# A minibinder for a glycerol dehydratase reactivase subunit

The target is a glycerol dehydratase reactivase beta/small subunit family protein from Cetobacterium sp., or possibly one domain of it.

Target sequence: MEKHISIVILKNSEVFFDDNLKNILYGIEEEGIPFVVEDRKEMDSDVLGNEASQISKLDVGIGIGINSITLYHEKLEFGKALFKLTLKEKRERYRALGINSARLIKGVYFKLDGWEVNG

Starting minibinder, 83 residues: MSIEQRGIDFASEILENSGGDEIARRLYSKVVYAALRYAALRDDGDEDAEESLEVLIEAVDEFAEKYGQPAIAEQFREIVRNQ

This is the structural model for those sequences.
Amino acid sequence: MEKHISIVILKNSEVFFDDNLKNILYGIEEEGIPFVVEDRKEMDSDVLGNEASQISKLDVGIGIGINSITLYHEKLEFGKALFKLTLKEKRERYRALGINSARLIKGVYFKLDGWEVNG
Amino acid sequence: MSIEQRGIDFASEILENSGGDEIARRLYSKVVYAALRYAALRDDGDEDAEESLEVLIEAVDEFAEKYGQPAIAEQFREIVRNQ
């Protein structure tokens, strides 16, 4: 499979971007890195995020599952997401996840306000 | 578990113990980036992989020293030595 030159977001097809969840995308846009979103039947955010990072030519993937959201770099082991959020977070935490996905590419310090670092 | 993942895990522990202030977040970021760079160079067979591993070790050492946690740095160095 040919990798996208972008951050790849793989999302379970039953999960929809509401006003809060869209803040992931706003965070990526704020940092100026391209992204793509693709739907999957898969429910587990670690499976989705790990696969997304493998597809991405920028080696960064976000998995949006039915219970959680993960950020992966291609070199991270399955089950060891760099960051992991629930679906009941404040919009600022979703925005920070998007920001950090882009910062992972840029090599700048992460925005870590208000979330757990080791998921 | 890979060396780079252990490095990130130790940095996460130091970060949690630090209370997550701005300096700690910056040092955590440095460890993550050093870990990922090492993994990439190692996987590519790049001759710079050994130097990049030293950079990762130094990043963990710096973070651990700043927050008074030398045992974590020693544990990481031991893992690297035994690989």

The site combines hydrophobic target residues, including Leu82, Phe83, Leu104 and Phe110, with exposed loop backbone and charged side chains such as Lys75, Lys80 and Asp113. The binder meets it with helices 1 and 2.

All structures and changes in binding described here are computational estimates rather than measurements. Each design is built from, and compared with, the best one so far, called the reference.

## The ends of helix 2

The binder with Arg25Glu is predicted to bind more avidly than the starting design. Arg25 forms a salt bridge with target Asp113 and rests against target Leu112. Glutamate keeps the Leu112 contact and adds a hydrogen bond to its backbone, while binder Leu15 also reaches that leucine. These gains apparently outweigh placing a negative charge near Asp113. This design becomes the reference.

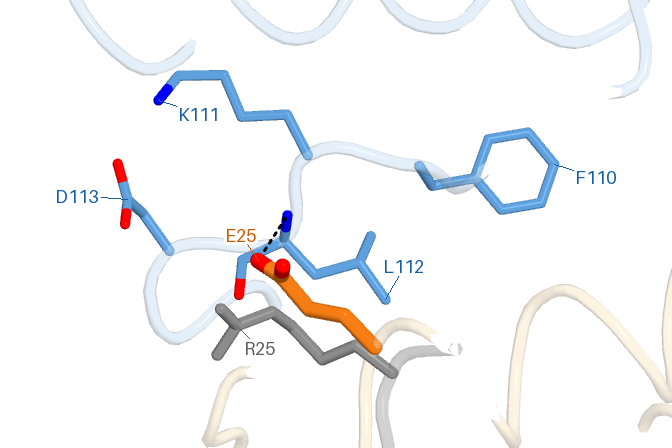
Arg25Glu beside target Phe110, Lys111, Leu112 and Asp113, with the old side chain gray, the new one orange and target residues blue. Here and below, any dashes link polar atoms that lie close in one sampled model; the description keeps to bonds found in a majority of the models.

With Asp43Tyr, predicted binding suffers. Aspartate forms a salt bridge with target Lys75, which the neutral tyrosine only grazes. The lost charge pair is the likely cost, and Asp43 stays.

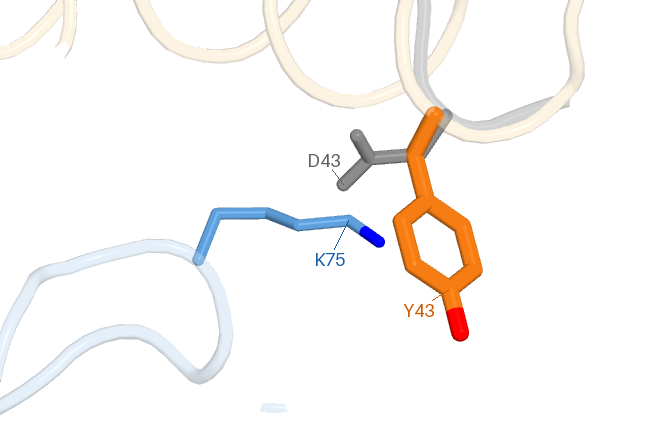
Asp43Tyr beside target Lys75.

## The binding face of helices 1 and 2

For Gln5Lys with Tyr33Glu, computed binding is far lower. Binder Gln5 lies against target Glu77 and Lys80. Binder Tyr33 hydrogen-bonds to the backbone of target Arg103 and Val108, with Leu104 and Phe110 among its packing partners. The variant cannot be placed reliably on the target. A carboxylate may suit those hydrophobic neighbours poorly, but neither substitution can be blamed alone, and both are dropped.

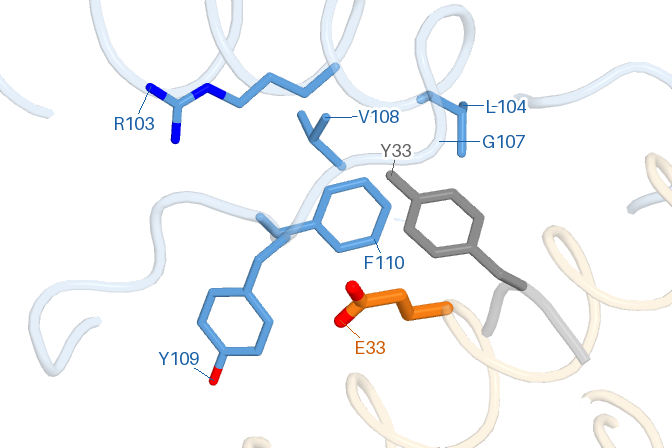
Tyr33Glu among target Arg103, Leu104 and Gly107 to Phe110.

The Ser12Lys variant roughly matches the reference in predicted affinity. Serine's contact with target Val117 gives way to a hydrogen bond from lysine to the backbone of target Ala81, and binder Tyr28 loses touch with target Phe83. The changes seem to cancel, and Ser12 stays.

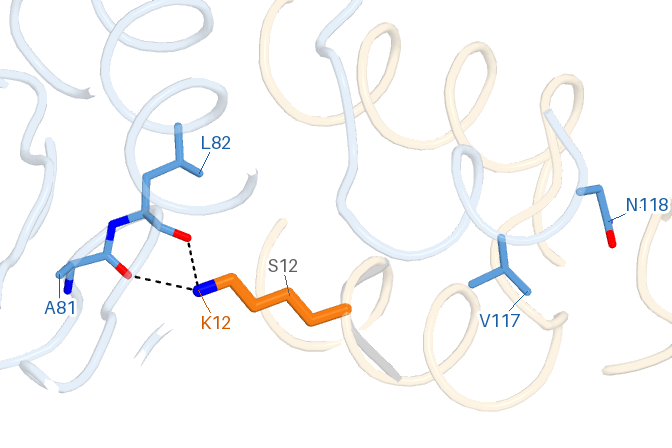
Ser12Lys with target Ala81, Leu82, Val117 and Asn118.

The prediction for Val32Pro is a large loss of binding. Valine touches target Leu82 and Phe110, whereas proline keeps only Leu82. The binder shifts, and its Leu15 leaves target Leu112. Proline lacks the amide hydrogen that a helix uses for its own bonding, so it probably distorts helix 2. Val32 is retained.

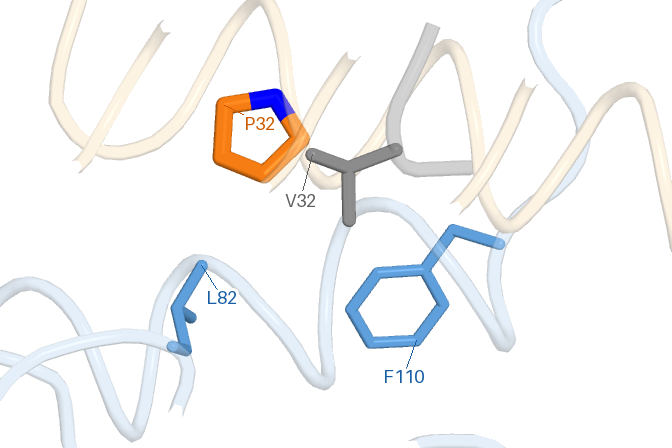
Val32Pro beside target Leu82 and Phe110.

The binder with Glu25Trp and Ser29Leu is expected to bind far less avidly than the reference. Glu25 and Ser29 hydrogen-bond to the backbone of target Leu112 and Phe110, respectively. No dependable binding mode emerges for the variant. Bulky replacements plausibly break these bonds and crowd the loop, although their effects cannot be separated. Neither is kept.

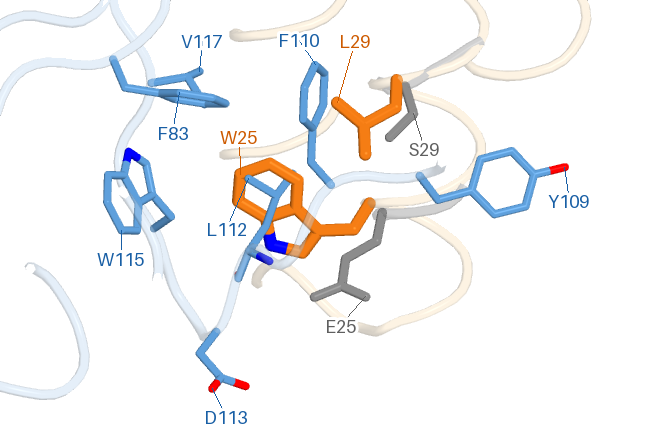
Glu25Trp and Ser29Leu, laid onto the reference pose, near target Tyr109, Phe110, Leu112 and Asp113.

With Ser12Ala and Leu36Ala, modelled binding suffers greatly. In the reference, Ser12 touches target Val117 and Leu36 touches target His73, while the variant's placement is uncertain. Alanine may be too short to fill these spaces. The earlier tolerance of lysine at position 12 casts suspicion on Leu36Ala but does not isolate it. Both are discarded.

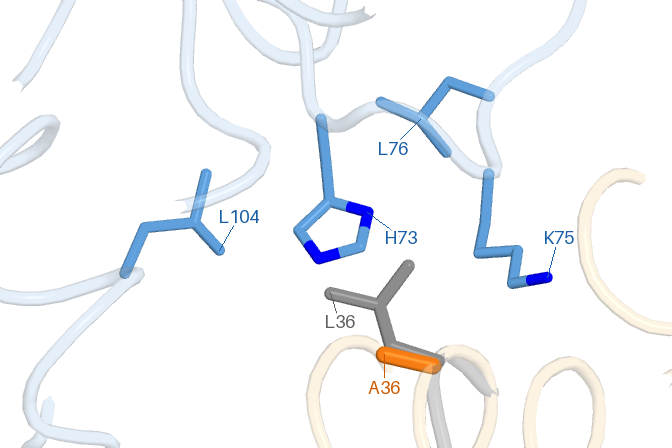
Leu36Ala, laid onto the reference pose, near target His73, Lys75, Leu76 and Leu104.

## The target's exposed backbone

For Tyr33Ser, predicted binding is lower. Serine merely brushes target Gly107, giving up tyrosine's packing and its bonds to the backbone of target Arg103 and Val108. Binder Leu36 gains a contact with target Leu104, apparently too little compensation. The reference stands.

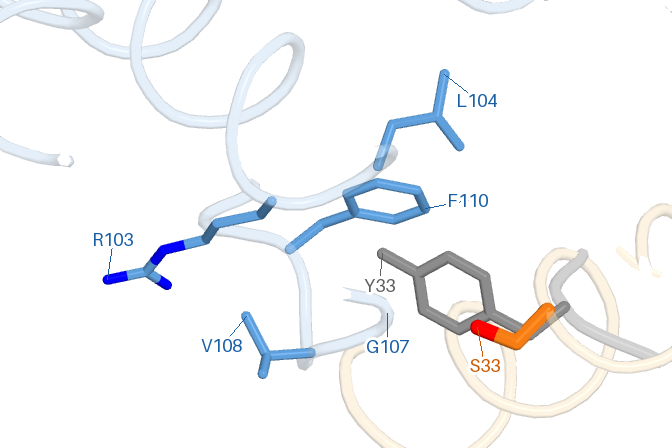
Tyr33Ser among target Arg103, Leu104, Gly107, Val108 and Phe110.

The Glu25Gln variant has about the same computed affinity as the reference. Glutamine preserves the packing and backbone bond at target Leu112 and replaces the like-charge approach to target Asp113 with a hydrogen bond, though binder Leu15 loses its Leu112 contact. This suggests that the backbone bond matters more than the charge at position 25. Glu25 stays.

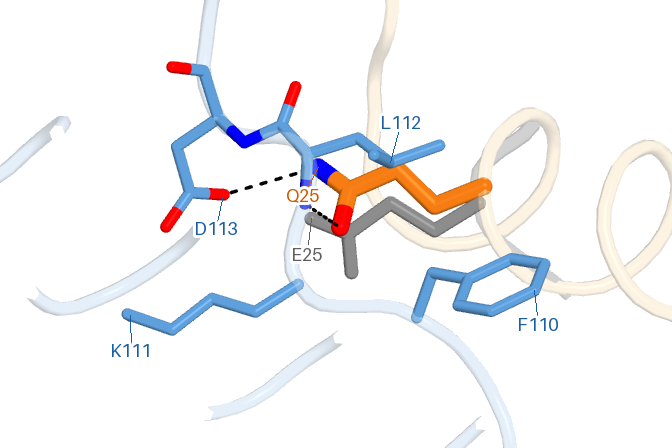
Glu25Gln beside target Phe110 to Asp113.

The prediction for Ile8Tyr is a large loss. Isoleucine scarcely reaches target Leu76 and Leu82, whereas tyrosine lies against Leu82 and hydrogen-bonds to the backbone of target Ala81 and Leu82. These added contacts do not explain the result. Ile8 is retained.

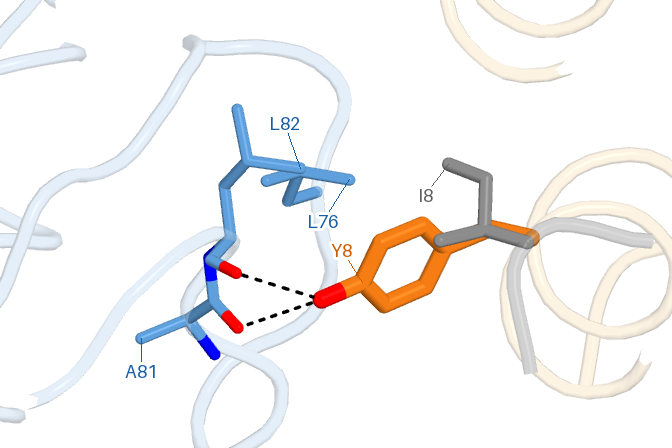
Ile8Tyr with target Leu76, Ala81 and Leu82.

The binder with Tyr33Asn is expected to bind about as avidly as the reference. Asparagine loses most of the ring's packing but hydrogen-bonds to the backbone of target Gly107 and Val108. Binder Leu36 gains target Leu104, while binder Leu15 loses target Leu112. The contrast with serine suggests that reaching the loop backbone matters more than having a ring. The reference is unchanged.

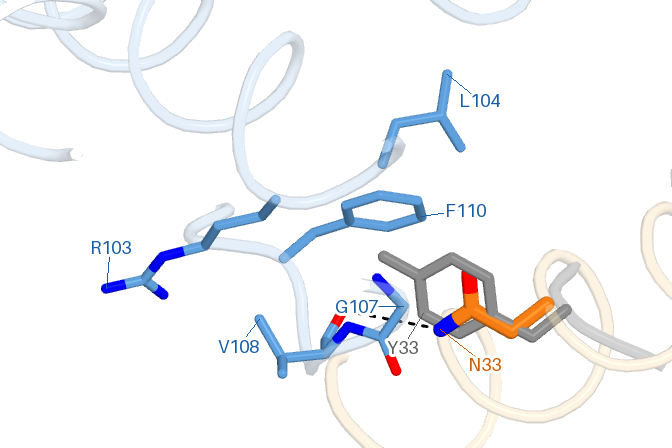
Tyr33Asn among target Arg103, Leu104, Gly107, Val108 and Phe110.

## Helix 2, from target Lys75 to Phe110

With Ala39Met, predicted binding suffers. Both side chains rest against target Lys75, so the contacts offer no clear reason. Ala39 stays.

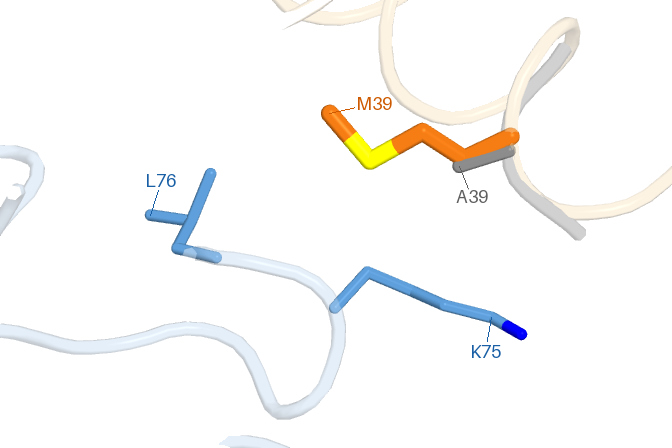
Ala39Met beside target Lys75 and Leu76.

For Tyr28Phe with Tyr33His, computed binding is higher. Phenylalanine keeps tyrosine's contacts with target Phe83, Phe110 and Leu112 and adds Val117, a hydrophobic setting that may favor a ring without a hydroxyl. Histidine gives up the bond to target Arg103 but keeps the one to the Val108 backbone, and still lies against Leu104, Gly107 and Phe110. Binder Glu25, Leu36 and Asp43 gain packing against target Phe110, Leu104 and Lys75, respectively. Neither substitution is tested alone, so the credit belongs to the pair. Both join Arg25Glu in the new reference.

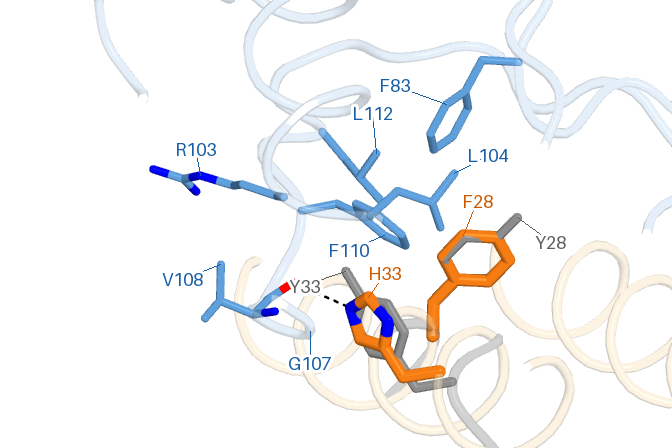
Tyr28Phe and Tyr33His among target Phe83, Leu104, Val108, Phe110 and Leu112.

The Ser29Met variant shows a sharp decrease in predicted affinity. Serine fits against target Tyr109 and Phe110 and bonds to the Phe110 backbone. Methionine instead meets target Phe83, Asn100 and Leu104 as the binder shifts, and binder Ser2, Leu15 and Glu25 lose contacts. The long side chain probably cannot fit where serine sits, and it has no hydroxyl to offer the backbone. Ser29 is retained.

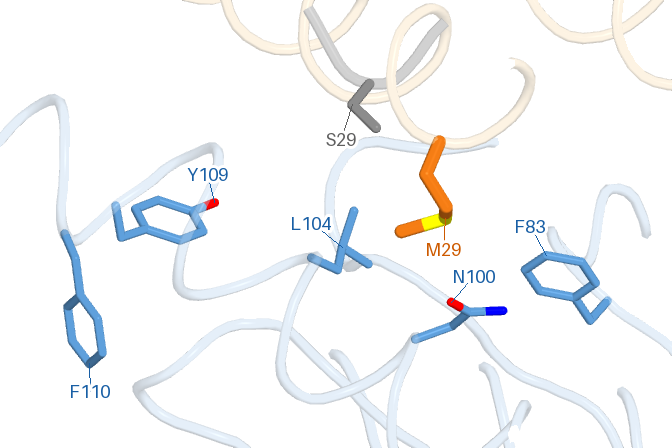
Ser29Met with target Phe83, Asn100, Leu104, Tyr109 and Phe110.

## The rim near the target's C terminus

The prediction for Glu16Arg with Glu50Ala is essentially no change. Neither glutamate touches the target consistently. Arginine only skims target Val117 and Asn118, and the alanine, on helix 3, makes no lasting contact. Binder Phe28 loses target Leu112 without evident net cost. Neither substitution is adopted.

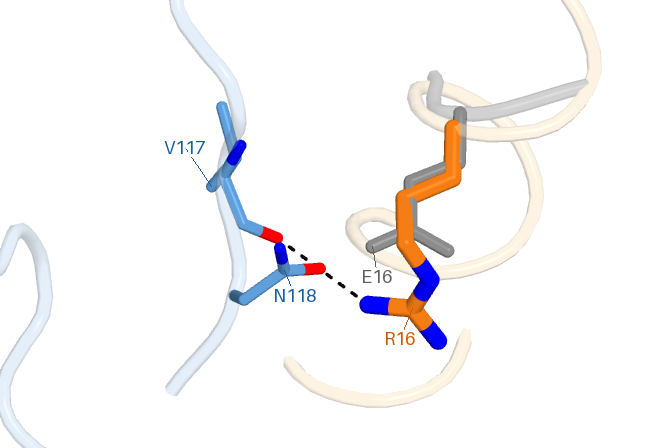
Glu16Arg near target Val117 and Asn118.

The binder with Glu16Val is expected to bind about as avidly as the reference. Valine gains a contact with target Gly119, while binder Leu15 and Phe28 lose target Val117 and Leu112, respectively. The exchange appears even, and Glu16 stays.

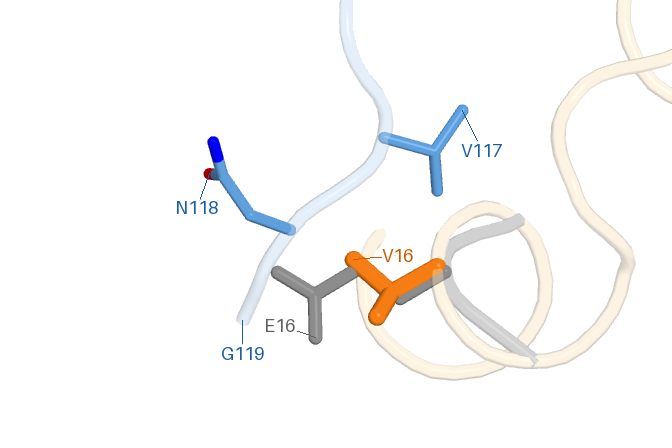
Glu16Val near target Val117, Asn118 and Gly119.

## The whole interface

The best design carries Arg25Glu, Tyr28Phe and Tyr33His. It is predicted to bind far better than the starting design, and its interface is modelled with confidence.

Final sequence: MSIEQRGIDFASEILENSGGDEIAERLFSKVVHAALRYAALRDDGDEDAEESLEVLIEAVDEFAEKYGQPAIAEQFREIVRNQ

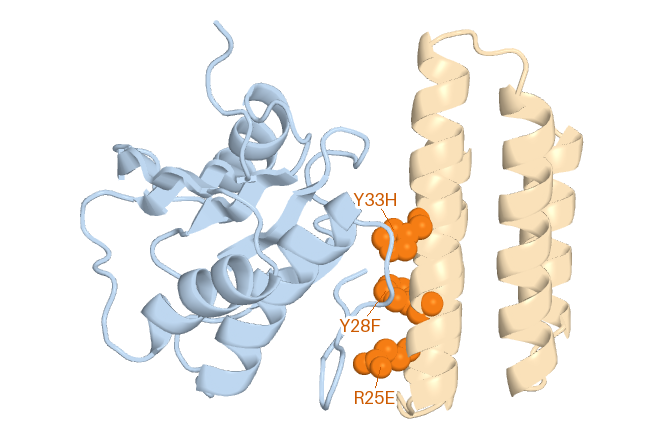
The final complex, with the target pale blue, the binder pale orange and the substituted side chains as orange spheres.

The predictions favor a helix that hydrogen-bonds to the target backbone from Val108 to Leu112 while covering the adjacent hydrophobic surface. On the binder, this means glutamate or glutamine at 25, a small serine at 29, and a hydrogen-bond donor at 33 long enough to reach the loop, such as tyrosine, asparagine or histidine. Binder Phe28, Val32 and Leu36 supply nonpolar packing, with Phe28 and His33 favored as a pair, and Asp43 complements target Lys75. Binder positions 12, 16 and 50 appear more permissive.

The predictions disfavor proline within helix 2, larger side chains at 8, 29 and 39, serine at 33, and tyrosine in place of the acid at 43. They also warn against the paired substitutions that put glutamate at 33, tryptophan at 25 or alanine at 36.